# Mutating a nanobody against a bacterial DUF3349 domain-containing protein

The site on this bacterial DUF3349 domain-containing protein posed a mixed chemical problem. Its largely helical surface set nonpolar side chains among hydroxyls, amides and carboxylates, so a binder had to cover greasy patches without stranding the polar groups beside them. All structures and changes in binding were computed, and none was checked by experiment.

Target sequence: MDNQLSPLDKELYRRIDEVLHYLWDPIGVAGMPGARDEYDAYLPQVFSLLKAGAGADEIADCLTEISTQAIGLGNNQERDRQIAELLLEWKAQISEP

Starting nanobody: QVQLVESGGGSVQPGGSLRLSCVVSGYISSNGFIGWFRQVPGKGLEWVSGINVKFGNTYYADSVKGRFTISQDNAKNTVYLQMNSLKPEDTAMYYCAANIQDKDTGDIYEYWGKGTQVTVSS

Structure prediction before any mutation:
């Protein structure tokens, strides 16, 4: 029981899930029934980096490595940087009650 | 229930090497991230390196790229951090940690080891 996330951490996890699926979405599956879990395998990783205080460069590199190396798509570093900055903005907003 | 136990810390001179181990016991779902984190007293937690449980891809913070290597031995449920070319600024308490998704509920859980001290000094 001590390993369950706090309410704030659960909120952060949910926002990461929504950002990756609806806004990052490098495959283009947003809105497709049955594809809502497409990026689930990467949620723990992004969450861990944000919680550890990773900056925009580290988060963007993580997204780029996922899209190019794990998923096998072309590089889009500008998108990945913009998404990383958005994730950090959500983290800051959730942490500031 | 997941448990993490670190070992391999110690004292070493600059330029030296250490290998940390993180033994993972209990249930491990198909989705997760196991990583090494470090903390200097009075400072915030810093992510060092991690490995994606499902796909095995490895990731490193810029401060350790080229010096540290993360690896796993799935037969032993162990994650390693090989630390080479150690510097005084690498001195910290090192923790392994896991964020694991329960495949049945979709919920995320966070597990931490108790840490192992690494000291790099002349």
């Amino acid at each position: 029981m001590d390993n369950q996330l706090s309410p704030l951490d659960k909120e952060l996890y949910r926002r990461i899930d929504e950002v990756l699926h609806y806004l990052w979405d490098p495959i283009g599956v947003a809105g497709m029934p049955g594809a809502r879990d497409e990026y689930d395998a990467y949620l723990p990783q992004v969450f861990s980096l944000l919680k550890a205080g990773a900056g925009a460069d580290e988060i963007a590199d993580c997204l780029t490595e996922i899209s190019t190396q794990a998923i096998g798509l072309g590089n889009n570093q500008e998108r990945d940087r913009q998404i990383a900055e958005l994730l950090l903005e959500w983290k800051a907003q959730i942490s500031e009650p | 229930q997941v448990q993490l136990v670190e070992s391999g810390g110690g004292s070493v001179q600059p330029g030296g090497s250490l290998r940390l181990s993180c033994v993972v016991s209990g249930y491990i779902s198909s989705n997760g991230f196991i990583g090494w984190f470090r903390q200097v007293p009075g400072k915030g937690l810093e992510w060092v390196s991690g490995i994606n449980v499902k796909f095995g891809n490895t990731y490193y913070a810029d401060s350790v790229k080229g010096r540290f290597t993360i690896s796993q031995d799935n037969a032993k449920n162990t994650v390693y951090l090989q630390m080479n070319s150690l510097k005084p600024e690498d001195t910290a308490m090192y923790y392994c940690a896991a964020n694991i998704q329960d495949k049945d509920t979709g919920d995320i859980y966070e597990y931490w080891g108790k840490g192992t001290q690494v000291t790099v000094s002349s």

Numbering ran sequentially along each chain, not by an antibody scheme. All mutations were in the binder, and the parent was the best design at the time.

## p.Phe33Ile, p.Ile108Thr and p.Tyr109Ile

Phe33 in CDR1 lay against target Pro44, Gln45 and Ser48. In CDR3, Ile108 touched target Leu5, Tyr13 and Pro44, and Tyr109 target Asn3 and Gln4. This variant's predicted binding was far weaker than the parent's. No reliable pose emerged, perhaps because the smaller side chains covered too little surface.

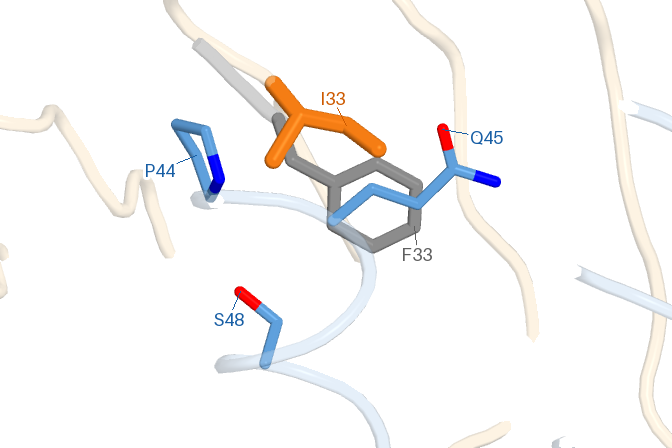
p.Phe33Ile overlaid on the parent's pose by target Pro44, Gln45 and Ser48, with the old side chain gray, the new orange and the target blue. Each close-up shows one of several predicted models, with close polar atoms joined by dashes; the description keeps to bonds found in a majority of the models.

## p.Phe33Leu, p.Ile108Val and p.Tyr111Leu

Phe33 and Ile108 began with those same contacts, while Tyr111 in CDR3 rested on target Asn3. The mutations seemed to leave predicted affinity much lower. The complex could not be modelled with confidence; leucine may have been a poor substitute for either flat ring.

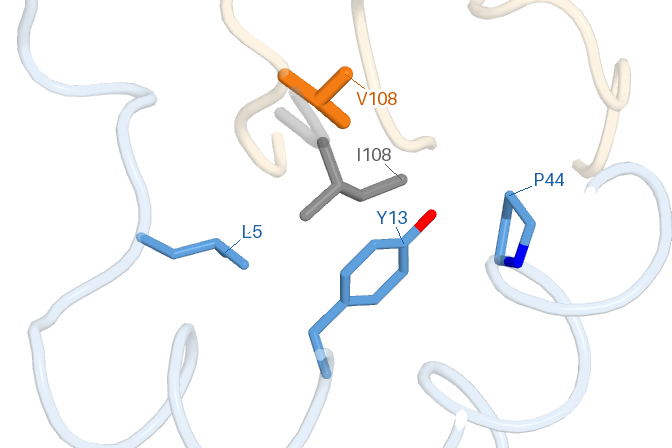
p.Ile108Val overlaid on the parent's pose near target Leu5, Tyr13 and Pro44.

## p.Asn31Tyr, p.Asn99Leu and p.Ile108Val

Asn31 in CDR1 touched target Ala41. Asn99 in CDR3 met target Pro44 and Phe47 and hydrogen-bonded to Ser48, while Ile108 covered target Leu5, Tyr13 and Pro44. With these mutations, the binder's predicted hold tightened, and the variant became the parent.

Tyr31 additionally reached target Asp40, Leu99 traded its hydrogen bond for contact with target Tyr13, and Val108 left target Pro44 but bonded backbone to backbone with Leu5. Broader packing plausibly helped, though no mutation could be credited alone.

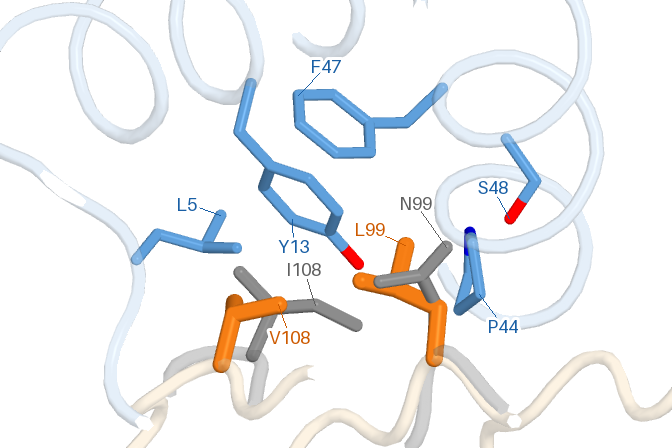
p.Ile108Val and p.Asn99Leu with target Leu5, Tyr13, Pro44, Phe47 and Ser48.

## p.Phe33Gln and p.Tyr111His

Phe33 now spanned target Pro44, Gln45, Ser48 and Leu49, and Tyr111 still touched target Asn3. With both mutations in place, predicted binding was far weaker than the parent's. No dependable pose was found. A flexible, polar glutamine probably suited the proline and leucine less well than a phenyl ring.

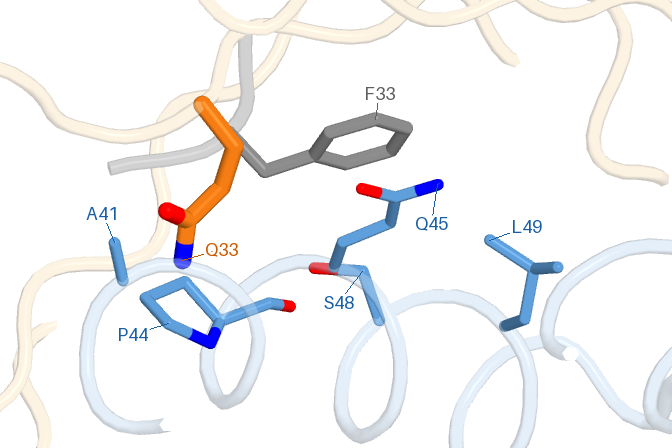
p.Phe33Gln overlaid on the parent's pose near target Pro44, Gln45, Ser48 and Leu49.

## p.Gly32Ala and p.Gln101His

Gly32 in CDR1 grazed target Pro44, and Gln101 in CDR3 packed against and hydrogen-bonded to target Tyr13. After these mutations, the complex was expected to form more readily, and both were carried forward.

Ala32 remained peripheral. His101 kept the hydrogen bond and also covered target Asp40 and Pro44, while binder Asn57 gained a hydrogen bond to target Glu65. Imidazole, both flat and polar, may have suited this mixed patch, although its effect was not isolated.

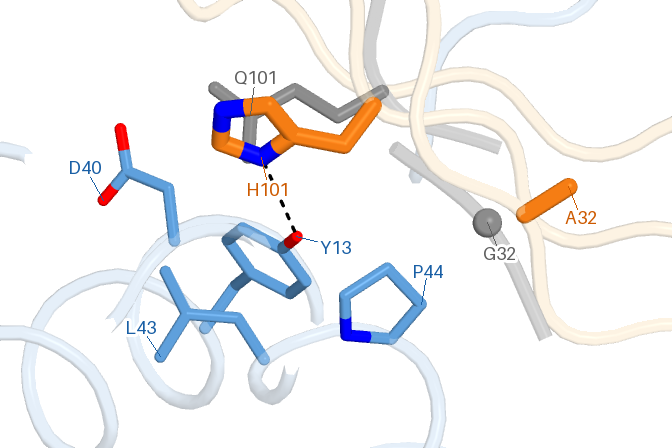
p.Gln101His and p.Gly32Ala with target Tyr13, Asp40, Leu43 and Pro44.

## p.Tyr59His and p.Tyr109His

Tyr59 in CDR2 hydrogen-bonded to target Gln45 and Glu65 and packed on Gln45, Leu49 and Cys62. Tyr109 touched target Asn3 and Gln4. Against the parent, the computed outcome was negative for binding. His59 lost the bond to target Glu65 and His109 made no lasting contact, suggesting that the shorter rings fell short of their partners.

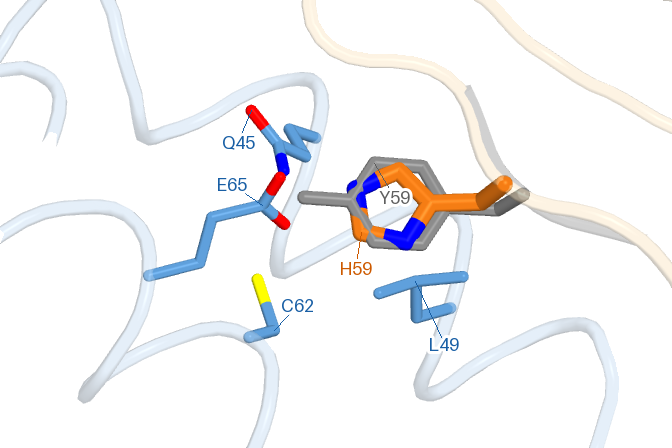
p.Tyr59His with target Gln45, Leu49, Cys62 and Glu65.

## p.Tyr31Phe, p.Leu99Val and p.Val108Phe

Tyr31 lay on target Asp40 and Ala41, Leu99 on target Pro44 and Phe47, and Val108 on target Leu5 and Tyr13. This variant was predicted to bind far more weakly than the parent. All those contacts survived and Phe108 added target Phe47, but binder Asn57 lost its bond to target Glu65. The contacts hardly explained so large a drop.

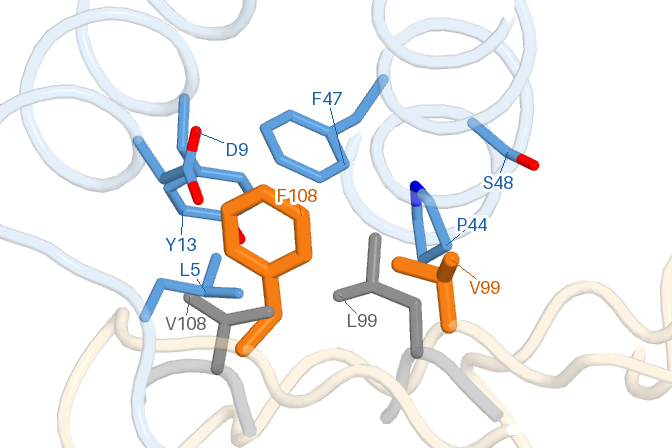
p.Val108Phe and p.Leu99Val with target Leu5, Tyr13, Pro44 and Phe47.

## p.Phe33Tyr, p.Leu99Tyr and p.His101Tyr

Phe33 covered target Pro44, Gln45 and Ser48, Leu99 target Pro44 and Phe47, and His101 target Tyr13, Asp40 and Pro44. The tyrosines appeared to leave predicted affinity much lower. The pose was unresolved, possibly because enlarging all these side chains crowded target Pro44.

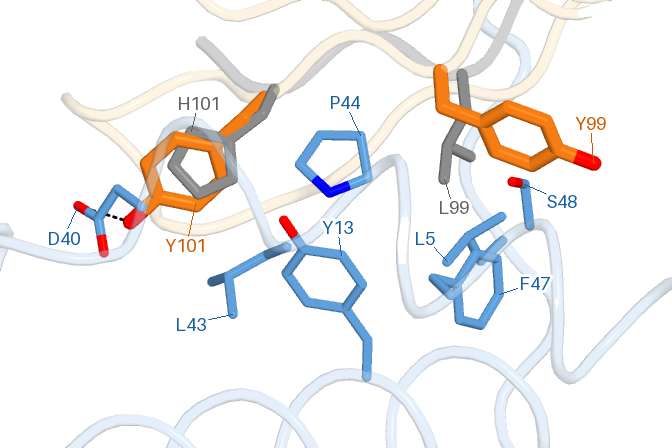
p.His101Tyr and p.Leu99Tyr with target Tyr13, Asp40, Pro44 and Phe47.

## p.Asn57Thr, p.Asp104Glu and p.Val108Ile

Asn57 in CDR2 hydrogen-bonded to target Glu65, Asp104 in CDR3 had no stable partner, and Val108 touched target Leu5 and Tyr13. With these mutations, the modelled hold loosened.

Thr57 met target Ala70 instead, Glu104 stayed unengaged, and Ile108 added target Pro44 and Phe47. Both Thr57 and binder Tyr59 lacked the former bonds to target Glu65, a loss that may have outweighed the extra packing.

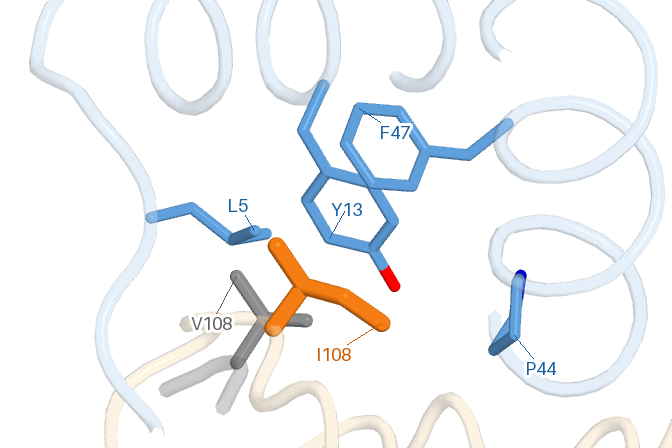
p.Val108Ile with target Leu5, Tyr13, Pro44 and Phe47.

## p.Phe55Leu and p.Leu99Tyr

Phe55 in CDR2 rested on target Ala41 and Tyr42, and Leu99 on target Pro44 and Phe47. With both mutations in place, predicted binding was about the same, and the parent was retained.

The pose shifted: Leu55 kept only target Tyr42, Tyr99 added target Ser48, and binder Asn52 lost its bond to target Gln45. Gains and losses apparently balanced, and position 99 could evidently accommodate a ring here.

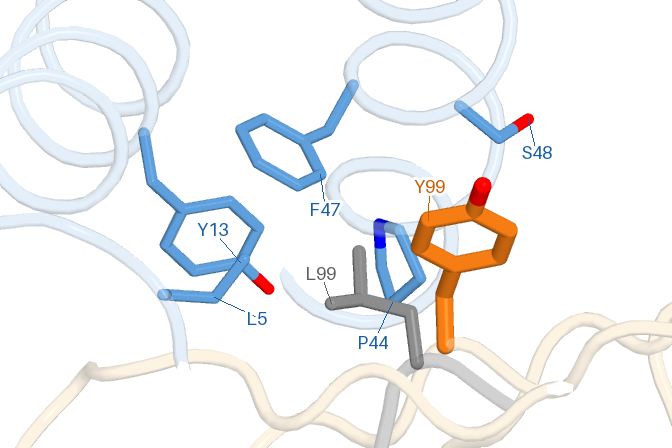
p.Leu99Tyr with target Pro44, Phe47 and Ser48.

## p.Tyr59Ile, p.Val108Met and p.Tyr111Asn

Tyr59 bonded to target Gln45 and Glu65, Val108 touched target Leu5 and Tyr13, and Tyr111 lay on target Asn3. Once these were mutated, the complex was expected to form far less readily.

Ile59 packed on target Gln45 and Leu49 without hydrogen bonds, Met108 spread onto target Pro44 and Phe47, and Asn111 only brushed target Met1 and Asn3. Losing the ring at 111 may have contributed.

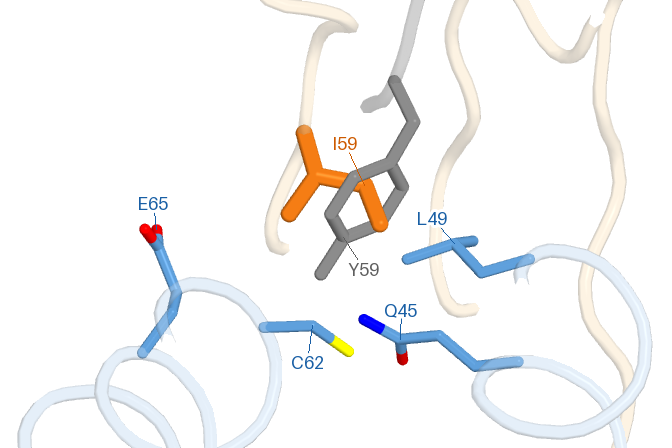
p.Tyr59Ile with target Gln45, Leu49, Cys62 and Glu65.

## p.Tyr59Pro, p.Leu99Ser and p.Tyr109Ile

Tyr59 bonded to target Gln45 and Glu65, Leu99 touched target Pro44 and Phe47, and Tyr109 target Asn3 and Gln4. The computed outcome was positive for binding, and this variant became the parent.

Pro59 scarcely met the target, Ser99 touched target Pro44 and hydrogen-bonded to Ser48, and Ile109 kept target Asn3. The pose moved, bringing binder Phe33 onto target Leu49 and framework Phe37 onto target Ser48 and Ala52. Smaller side chains may have allowed a better seating, making Tyr59's bonds dispensable.

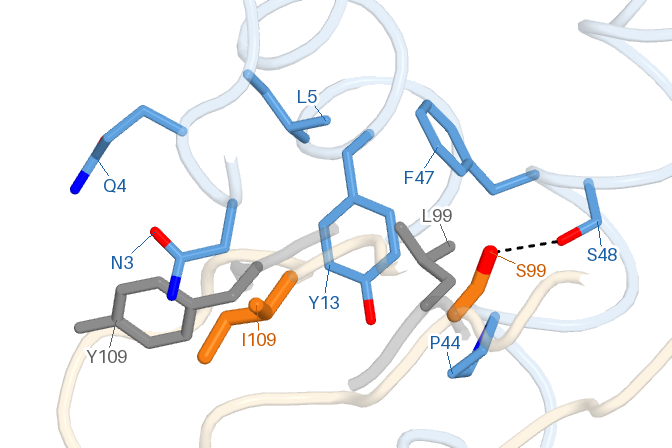
p.Leu99Ser and p.Tyr109Ile with target Asn3, Gln4, Pro44, Phe47 and Ser48.

## p.Tyr31Gly, p.Asn52Arg and p.Tyr111Leu

Tyr31 covered target Asp40 and Ala41. Asn52 in CDR2 hydrogen-bonded to target Gln45 and the Ala41 backbone, and Tyr111 now bonded to target Asn3. This variant's predicted binding was far weaker, with no trustworthy pose. Both rings were gone, and arginine was probably too long to reproduce asparagine's bonds.

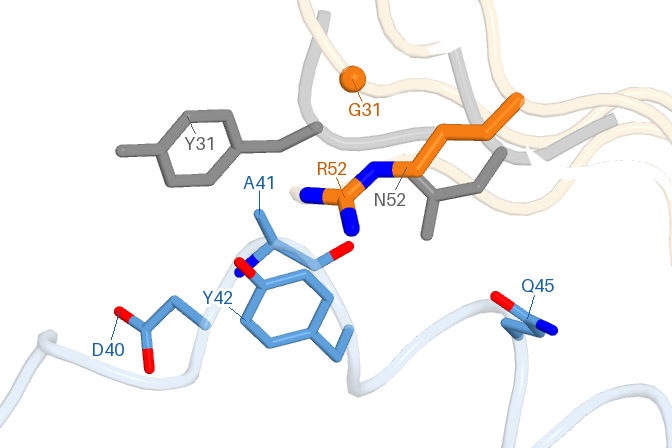
p.Asn52Arg and p.Tyr31Gly overlaid on the parent's pose near target Asp40, Ala41 and Gln45.

## p.Tyr31Ile and p.Tyr111Thr

Tyr31 again began on target Asp40 and Ala41, and Tyr111 on target Asn3. The mutations seemed to lower predicted affinity. Ile31 kept its partners and added target Pro44, but Thr111 disengaged and binder Trp47 lost a backbone bond to target Ala52. Threonine was probably too short to replace tyrosine.

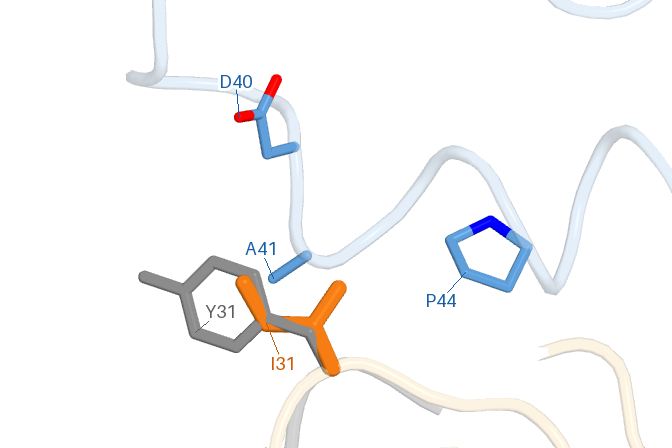
p.Tyr31Ile with target Asp40, Ala41 and Pro44.

## p.Tyr31Val, p.Phe33His and p.Asp107Arg

Tyr31 touched target Asp40 and Ala41, and Phe33 target Pro44, Gln45, Ser48 and Leu49. Asp107 in CDR3 skimmed target Lys10 and Tyr13. With these mutations, the predicted hold loosened sharply, and no convincing pose remained. Histidine may have been too polar at 33, and arginine may have repelled target Lys10.

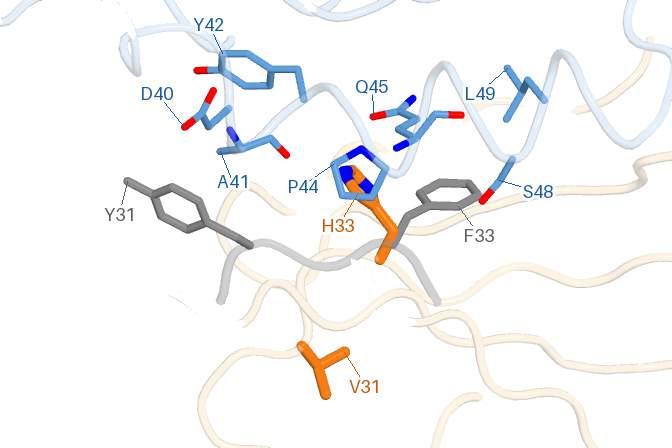
p.Phe33His and p.Tyr31Val overlaid on the parent's pose near target Asp40, Ala41, Pro44, Gln45 and Ser48.

## p.Ser99Phe, p.Val108Trp and p.Ile109Tyr

Ser99 touched target Pro44 and bonded to Ser48, Val108 met target Leu5, Tyr13 and Phe47, and Ile109 target Asn3. With the aromatic residues in place, predicted binding was far weaker than the parent's.

Phe99 packed on target Phe47 and Ser48 without the hydrogen bond, Trp108 reached target Leu43 and Pro44, and Tyr109 regained target Gln4. Binder Phe55 lost target Ile66 and Gln69, so the combined bulk may have unseated other parts of the interface.

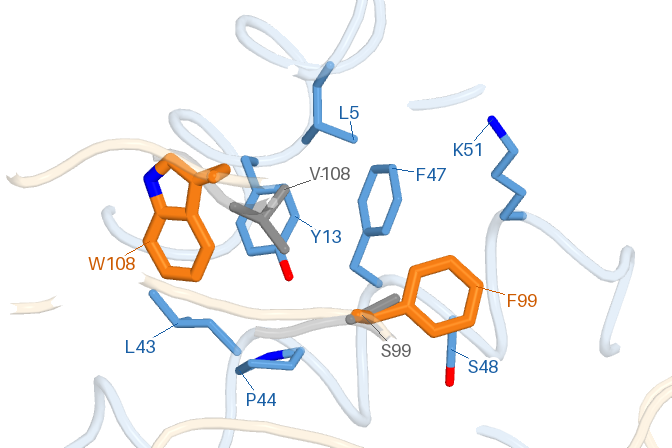
p.Val108Trp and p.Ser99Phe with target Leu5, Tyr13, Leu43, Pro44, Phe47 and Ser48.

## The final design and the target's preferences

The best design carried p.Asn31Tyr, p.Gly32Ala, p.Tyr59Pro, p.Asn99Ser, p.Gln101His, p.Ile108Val and p.Tyr109Ile. It had a confidently modelled interface and was predicted to bind far better than the starting nanobody.

Final sequence: QVQLVESGGGSVQPGGSLRLSCVVSGYISSYAFIGWFRQVPGKGLEWVSGINVKFGNTPYADSVKGRFTISQDNAKNTVYLQMNSLKPEDTAMYYCAASIHDKDTGDVIEYWGKGTQVTVSS

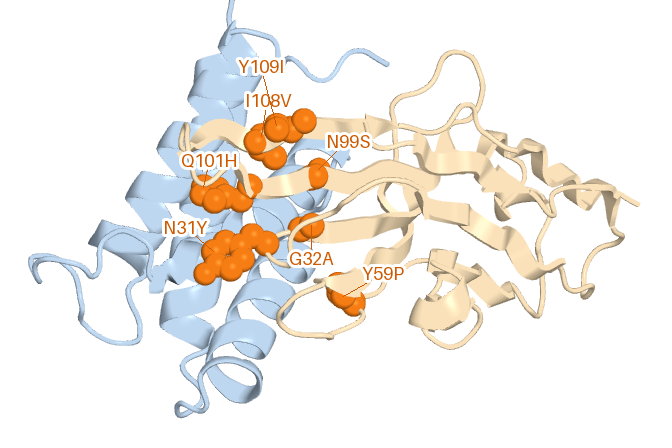
The final complex, with the target pale blue, the binder pale orange and side chains differing from the start as orange spheres.

The predictions favored binder Phe33 across target Pro44, Gln45, Ser48 and Leu49, Tyr31 over target Asp40 and Ala41, and Tyr111 on target Asn3. Every variant that replaced one of these rings fared worse, though always alongside other mutations. Binder Phe37, Trp47 and Phe55 supplied further aromatic packing.

They also favored compact hydrogen-bonding side chains: binder Asn52 for target Ala41 and Gln45, Asn57 for target Glu65, and His101 for target Tyr13 and Asp40. Binder Ser99 suited target Ser48, although that position tolerated larger residues in some combinations, and Pro59 worked in the shifted pose. Against target Leu5, Tyr13 and Phe47, the predictions preferred a small nonpolar valine at 108. They argued against adding bulk there or removing the anchoring rings, since extra contacts alone did not mean stronger predicted binding.